Q: What surface of the target does the binder cover?

A: A mostly helical face of a DNA helicase DnaB-like N-terminal domain-containing protein from Erwiniaceae, where small and nonpolar side chains lie among charged ones. The binder is a nanobody. All structures and binding effects here are computed by a model, not measured.

Q: Here are the sequences, numbered sequentially along each chain, without an antibody numbering scheme.

Target: MKKIIVPVSTDAMSRLDLERTIEGDLIEAILDSESFDEMCHRGIFERLNGALDINIDDYEDERITEAANLRVAREIISLEAEGLGEDNNIVQLLTMVDKAIEYDTGVFFFF

Starting nanobody: EVQLVESGGGVVQPGGSLRLSCVASRISLSGAIMAWYRQTPGNQRDWLATIISSDDATYADSVKGRFTVSRDNAKNTVYLQMNSLRPEDTALYYCRDVRNDYWGQGTLVTVSS

Computed backbone of the complex, before any changes:
Amino acid sequence: MKKIIVPVSTDAMSRLDLERTIEGDLIEAILDSESFDEMCHRGIFERLNGALDINIDDYEDERITEAANLRVAREIISLEAEGLGEDNNIVQLLTMVDKAIEYDTGVFFFF
Amino acid sequence: EVQLVESGGGVVQPGGSLRLSCVASRISLSGAIMAWYRQTPGNQRDWLATIISSDDATYADSVKGRFTVSRDNAKNTVYLQMNSLRPEDTALYYCRDVRNDYWGQGTLVTVSS
């Protein structure tokens, strides 16, 4: 099961790192294989990886933390979300990055 | 045809400074997501820095505090200011338009020791 997660506070993010999360700590999106494949075909993970020197893939977990990194991610995702409907997982990811910026936390990829 | 052209490379002493330029033609760099990389022979390209439309930037740990990326929209140019250069900074330096995946030809920086 592939998940994208945003902790709702810095305390929630600390608890996620310690595997001690409580109810309400996390905003979660679950990706089915079709949605994951669509995102891969659009190249969004490759662009994020290249621009931030990270490795979002289906073999290991990854994260985007720190305000400067989140702003870079937001811009890449925003450009890819243009013209897509609100039900699209790329548009959902954009919303999640905005929440991570608001909460001063991060976006976590458990793939 | 779209071109990115890097310049400003050269030979410099350890501790010296260089400013690299990346000039675009046939595309606007205003609001573009631009990045700098470097490559030594036989290795993959190493990411150095990314600048976004707001001129916010992020940097690799190896260059943070020594390198600064900036943009001049009037000149359609992105810069990499490199200070406190070390022999390990010797490489071919590339700029990239991240969204459209355009690359320049590279400019060679040699830090002599």

Each mutant is compared with the template, the best nanobody so far. Is histidine in place of Ile52 bad news for binding?

A: Yes, predicted binding suffers greatly. Ile52, in CDR2, rests against the target's Arg71, Val72 and Glu75, and the mutant finds no reliable pose. A broad, polar ring may fit poorly beside that valine.

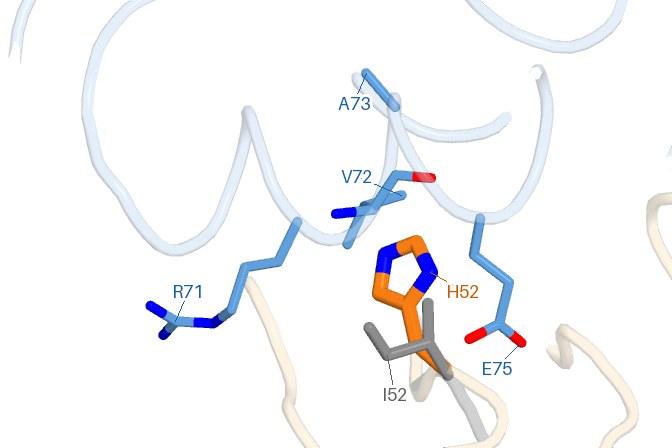
Histidine in place of Ile52, overlaid on the template's pose near the target's Arg71, Val72 and Glu75, with the old side chain gray, the new one orange and target residues blue. Here and below, any dashes link polar atoms that lie close in one sampled model; the text follows the consensus of the predictions, so the two can differ.

Q: Is leucine in place of Ile33 a gain or a loss?

A: A predicted loss. Ile33, in CDR1, lies against the target's Glu75, Ile76 and Leu79, and with leucine the pose becomes uncertain. The two are equally large and greasy, so the position of the branch probably matters.

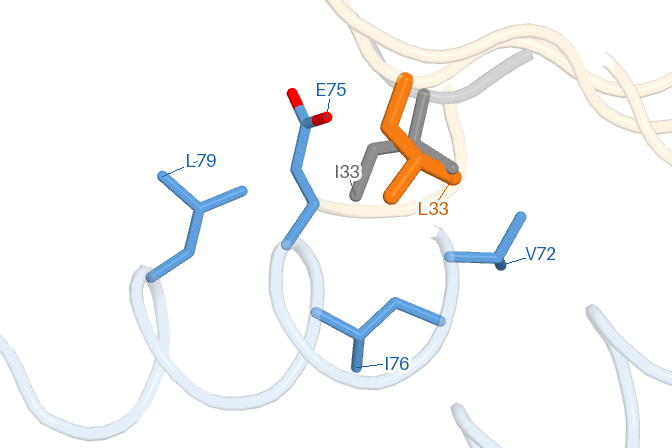
Leucine in place of Ile33, near the target's Glu75, Ile76 and Leu79.

Q: Do leucine in place of Thr50, glutamate in place of Ile52 and valine in place of Thr58 together disrupt association?

A: Yes, modelled association is badly disrupted, leaving no dependable pose. These CDR2 substitutions remove the hydroxyls with which Thr50 bonds to the target's Ala51 backbone and Thr58 to its Asn69. They also put an acid near the target's Glu75, which may repel it, but no single substitution can be blamed.

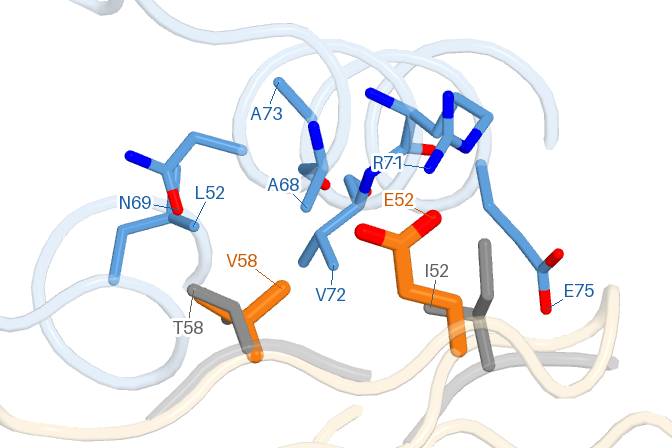
Glutamate in place of Ile52 and valine in place of Thr58, overlaid on the template's pose near the target's Asn69, Val72 and Glu75.

Q: Is valine in place of Thr58 worth pursuing alone?

A: Yes, it is predicted to bind better and becomes the template. Valine has threonine's shape with a methyl for the hydroxyl. It trades the hydrogen bond to the target's Asn69 for close contact with Ala68, Asn69 and Val72, suggesting that this patch prefers a nonpolar partner. The binder's Val98 also settles against the target's Arg47.

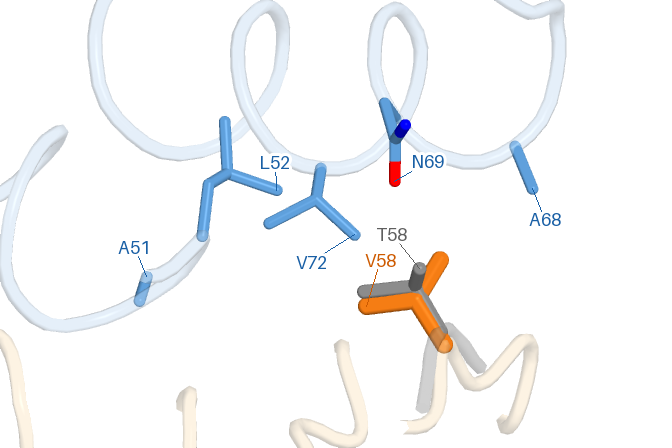
Valine in place of Thr58, near the target's Ala68, Asn69 and Val72.

Q: What consequence does histidine in place of Ser54 have?

A: Predicted binding becomes much weaker. Serine and histidine at this CDR2 position both merely graze the target's Glu75, so the contacts do not explain the drop.

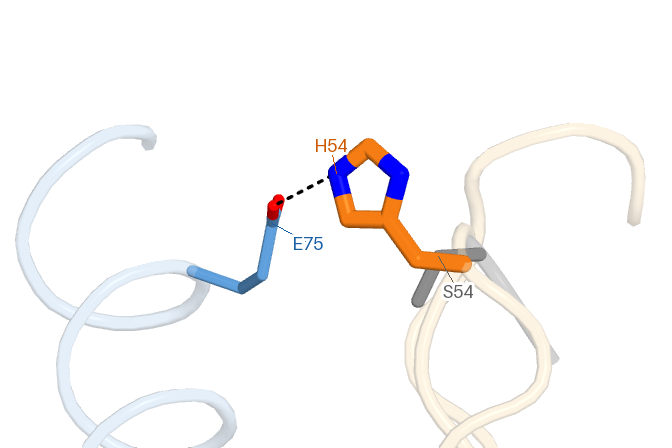
Histidine in place of Ser54, near the target's Glu75.

Q: How does tyrosine in place of Ser54 fare against the template?

A: Far worse in the model, with no trustworthy pose. Serine's faint contact with the target's Glu75 seems too little to account for that. It may instead help shape the loop, whose neighboring Ser53 hydrogen-bonds to that glutamate.

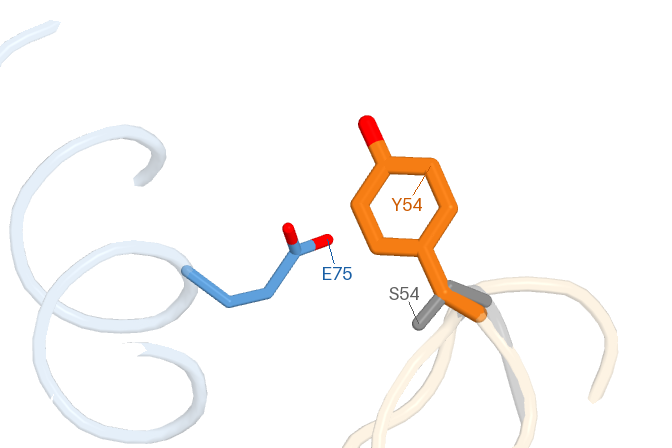
Tyrosine in place of Ser54, near the target's Glu75.

Q: Is tyrosine in place of Arg96 bad news?

A: No, the prediction is about neutral, and the template stays. Arg96, in CDR3, only brushes the target's Gly50, and tyrosine makes no lasting contact, so little is lost or gained.

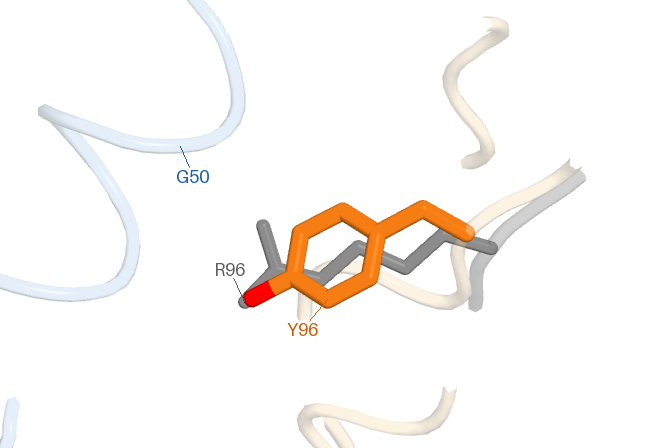
Tyrosine in place of Arg96, near the target's Gly50.

Q: Is alanine in place of Val58 a gain or a loss?

A: Seemingly a loss, by the prediction. Where valine sits snugly against the target's Ala68, Asn69 and Val72, alanine hardly reaches them or Leu52. The binder's Trp47 gains contact with the target's Leu52, but its Val98 loses Arg47. Being nonpolar is apparently not enough without the bulk to fill the space.

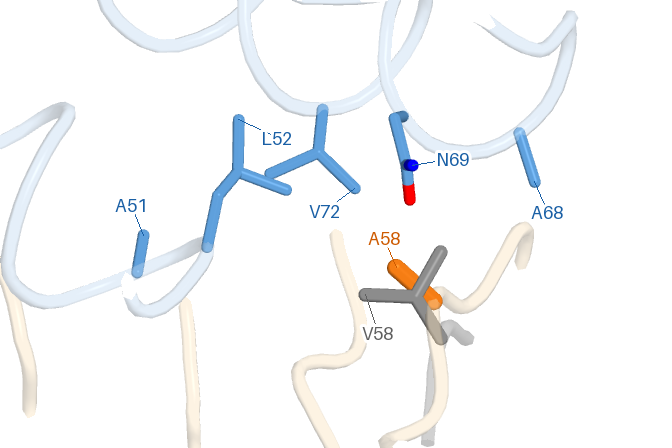
Alanine in place of Val58, near the target's Leu52, Ala68, Asn69 and Val72.

Q: Does asparagine in place of Asp101 disrupt association?

A: No, predicted association is promoted, and this mutant becomes the template. Neither residue at this CDR3 position keeps contact with the target. However, the binder's Arg96 gains a salt bridge to the target's Glu46, and the Val98 backbone gains a hydrogen bond to the target's Arg47, while Val58 eases off Asn69. Removing a nearby negative charge may free Arg96 to pair across the interface.

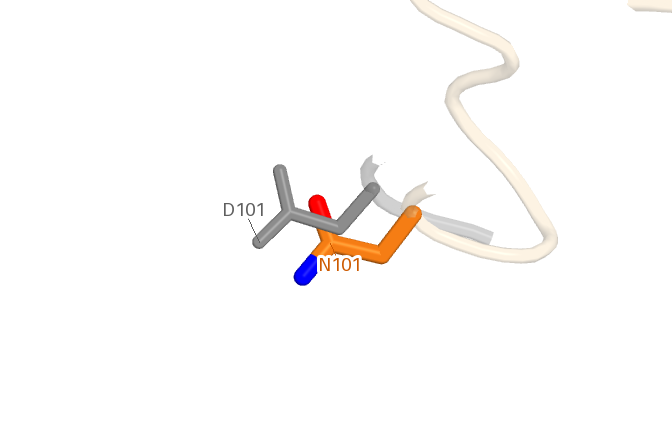
Asparagine in place of Asp101, with no target residue close enough to draw.

Q: Is valine in place of Ile33 worth pursuing?

A: Not on this template, where it is expected to bind far worse. Isoleucine meets the target's Glu75, Ile76 and Leu79, whereas valine ends up against Gly50 and Ala51. That suggests the shorter side chain lets the nanobody slip into a different pose.

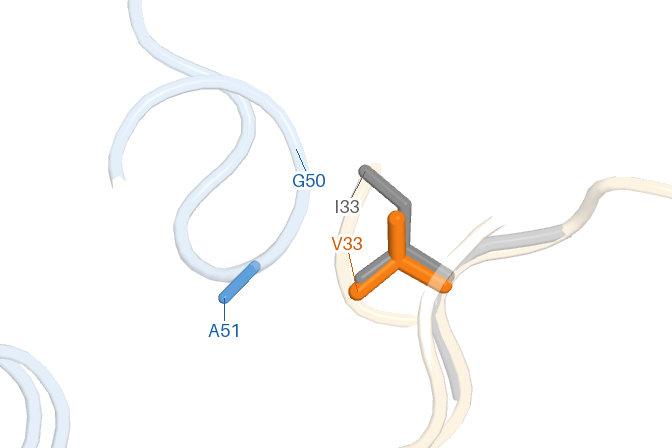
Valine in place of Ile33, with the old binder overlaid on the new pose near the target's Gly50 and Ala51.

Q: What follows from combining valine in place of Ile33, threonine in place of Ile52 and phenylalanine in place of Val98?

A: Predicted binding becomes stronger, and all three enter the template. Val33 now stays on the target's Glu75 and Ile76, though it misses Leu79. Thr52 keeps the target's Val72 and Glu75 but lets go of Arg71. Phe98, in CDR3, covers the target's Gly50 as well as Arg47 and Ala51, without the backbone hydrogen bond Val98 had.

Elsewhere, the binder's Thr50, Asp56 and Val58 draw against the target's Val72, Arg71 and Asn69 respectively, while Arg99 loses its backbone bond to Arg47. Perhaps two smaller side chains let the surfaces close while the ring lies over the flat glycine and alanine patch. The credit belongs to the combination.

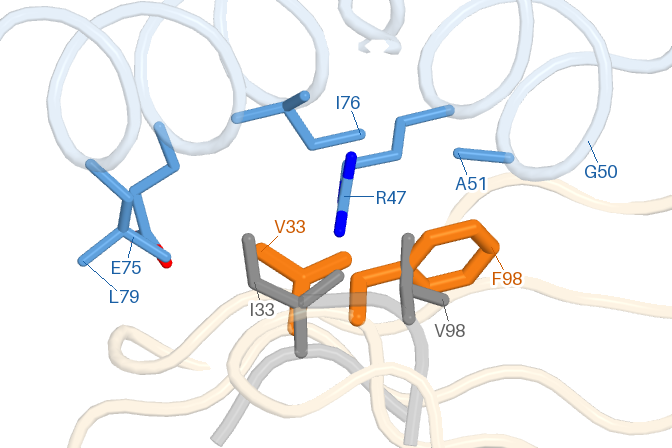
Phenylalanine in place of Val98 and valine in place of Ile33, near the target's Arg47, Gly50, Ala51, Glu75 and Ile76.

Q: How does a mutant with isoleucine in place of Thr52, valine in place of Phe98 and glycine in place of Asn100 fare?

A: Far worse, as modelled. Ile52 regains the target's Arg71, but Val98 uncovers Gly50, and the contacts just gained by the binder's Thr50, Asp56 and Val58 disappear. Position 100, in CDR3, has no stable contact either way. Val33 again does poorly alongside Ile52 and Val98, which suggests it needs at least one of its new partners.

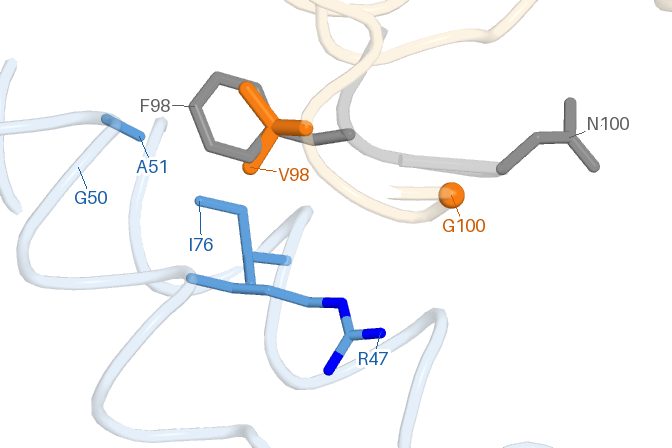
Valine in place of Phe98 and glycine in place of Asn100, near the target's Arg47, Gly50 and Ala51.

Q: Are alanine in place of Val58, valine in place of Phe98 and tyrosine in place of Asn100 bad news together?

A: Yes, computed binding suffers heavily. Ala58 only skims the target's Leu52, Asn69 and Val72, Val98 leaves Gly50 bare, and Tyr100 finds no steady partner. The binder's Trp47 again picks up the target's Leu52. Shrinking two contact residues at once plausibly loosens the fit, though their shares cannot be separated.

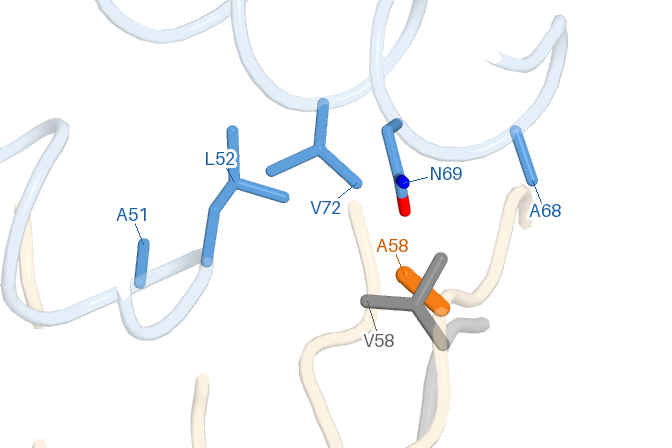
Alanine in place of Val58, near the target's Leu52, Ala68, Asn69 and Val72.

Q: Do serine in place of Thr50, lysine in place of Asp56 and isoleucine in place of Val58 make a gain or a loss?

A: A large predicted loss, with no convincing pose. Asp56, in CDR2, forms a salt bridge with the target's Arg71, which lysine would be expected to repel. Serine also lacks the methyl that may help Thr50 meet the target's Ala51 and Val72, and isoleucine could crowd valine's niche. Any of these might contribute.

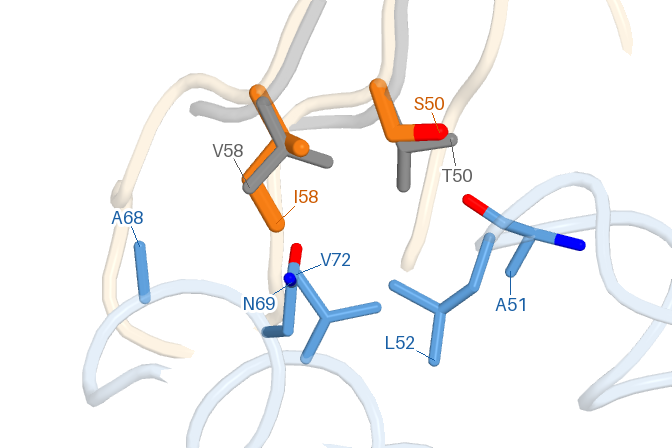
Isoleucine in place of Val58 and serine in place of Thr50, overlaid on the template's pose near the target's Ala51, Asn69 and Val72.

Q: Do leucine in place of Ser54, isoleucine in place of Asp56 and lysine in place of Arg99 disrupt association?

A: Yes, severely in the prediction, and the pose is unresolved. Isoleucine cannot form Asp56's salt bridge to the target's Arg71. Lysine keeps the charge of Arg99, in CDR3, but may lie differently against the target's Leu79. Position 54 has also proved sensitive alone, so the cause remains open.

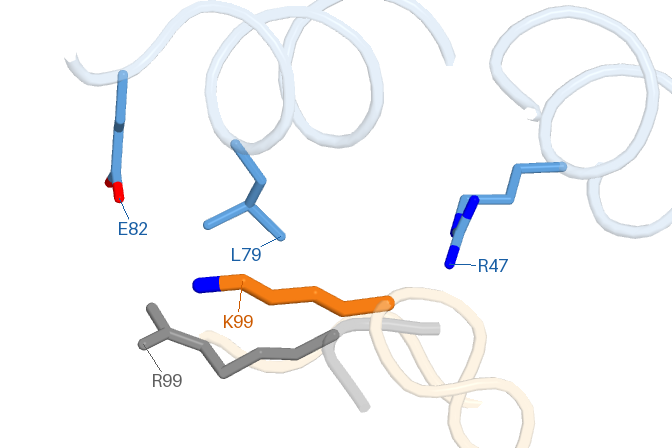
Lysine in place of Arg99, overlaid on the template's pose near the target's Arg47, Leu79 and Glu82.

Q: Is glutamate in place of Gly31 worth pursuing?

A: Not for binding, which is predicted to be about unchanged, so the template keeps glycine. Gly31, in CDR1, makes no persistent contact, and glutamate just brushes the target's Leu79. The position seems to lie at the rim, with room for a side chain but little for this one to grip.

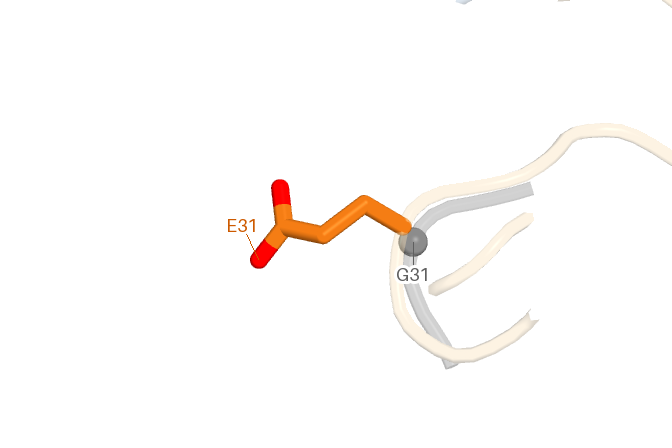
Glutamate in place of Gly31, with no target residue close enough to draw.

Q: What consequence do isoleucine in place of Val33, valine in place of Asp56 and phenylalanine in place of Val58 have?

A: Modelled binding becomes much weaker, and no firm pose emerges. The charge partner for the target's Arg71 is gone again. Larger side chains must also fit where Val33 meets the target's Glu75 and Ile76 and where Val58 meets Ala68, Asn69 and Val72. Crowding and the lost salt bridge are both plausible causes.

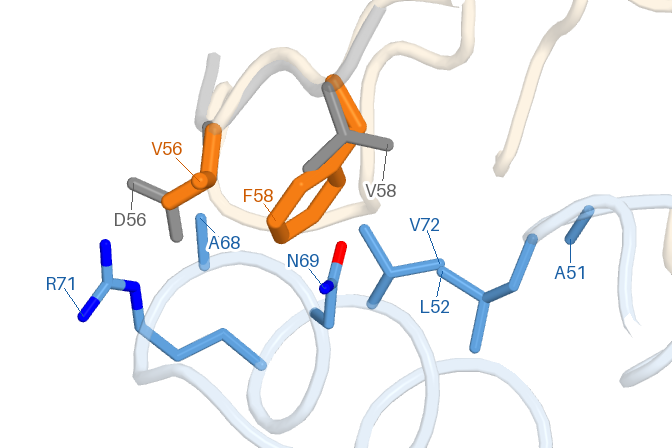
Phenylalanine in place of Val58 and valine in place of Asp56, overlaid on the template's pose near the target's Ala68, Asn69, Arg71 and Val72.

Q: How do glycine in place of Ser54, aspartate in place of Phe98 and leucine in place of Arg99 fare together?

A: Far worse by prediction, without a credible pose. Aspartate replaces the ring covering the target's Arg47, Gly50 and Ala51 with a small charged group, probably a poor match for the nonpolar part of that patch. Leucine alters the contact with the target's Leu79, and glycine may loosen CDR2, but none is tested alone.

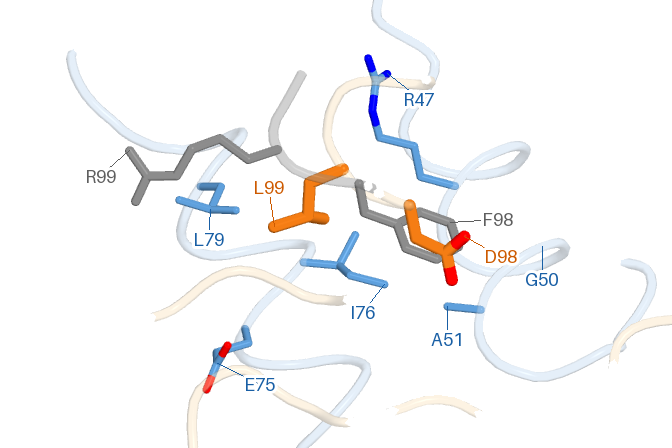
Aspartate in place of Phe98 and leucine in place of Arg99, near the target's Arg47, Gly50, Ala51 and Leu79.

Q: Is arginine in place of Ser54 bad news?

A: Yes, predicted binding falls sharply. Despite its opposite charge, arginine scarcely touches the target's Glu75, just like serine. Meanwhile the binder's Ser53 loses its backbone hydrogen bond to that glutamate, and Thr50 loses the target's Val72. This fits the idea that Ser54 supports the loop's shape.

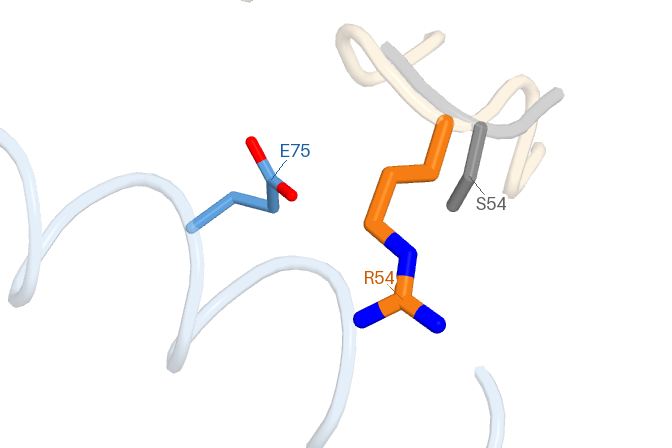
Arginine in place of Ser54, near the target's Glu75.

Q: Which design comes out best overall?

A: The one carrying Val33, Thr52, Val58, Phe98 and Asn101. It is predicted to bind far better than the starting nanobody, with a confidently modelled interface.

Final nanobody: EVQLVESGGGVVQPGGSLRLSCVASRISLSGAVMAWYRQTPGNQRDWLATITSSDDAVYADSVKGRFTVSRDNAKNTVYLQMNSLRPEDTALYYCRDFRNNYWGQGTLVTVSS

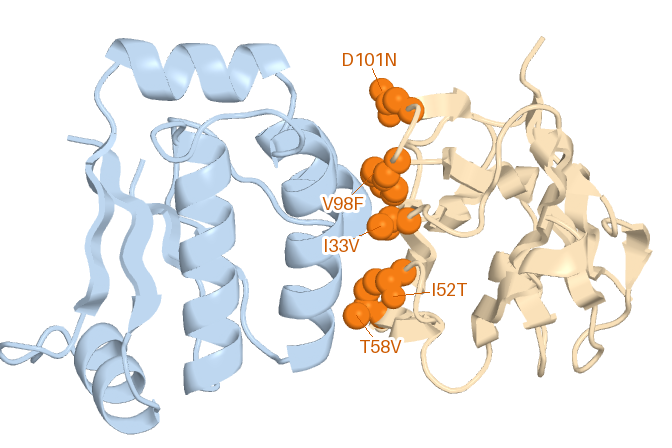
The whole final complex, with the target pale blue, the binder pale orange and the side chains that differ from the start as orange spheres.

Q: What does this target want from a binder?

A: The predictions favor closely fitted nonpolar contacts held among polar anchors. At binder position 58, valine suits the target's Ala68, Asn69 and Val72 better than threonine or alanine. Val33 against the target's Glu75 and Ile76, Thr52 against Val72 and Glu75, and an aromatic Phe98 over Arg47, Gly50 and Ala51 are favored as a set.

Around these, the binder's Tyr37, Trp47 and Thr50 hydrogen-bond to the target's backbone at Gly50 and Ala51, its Ser53 bonds to Glu75, and its Arg99 rests on Leu79. Its acidic Asp56 pairs with the target's Arg71, and its basic Arg96 with Glu46, a pairing that appears once position 101 is neutral.

The predictions argue against replacing Ser54, putting histidine at 52 or leucine at 33, shrinking Val58, or introducing Val33 alone. Every mutant lacking Asp56 or Thr50 also does far worse in the model, though always alongside other substitutions, so keeping both is the cautious choice.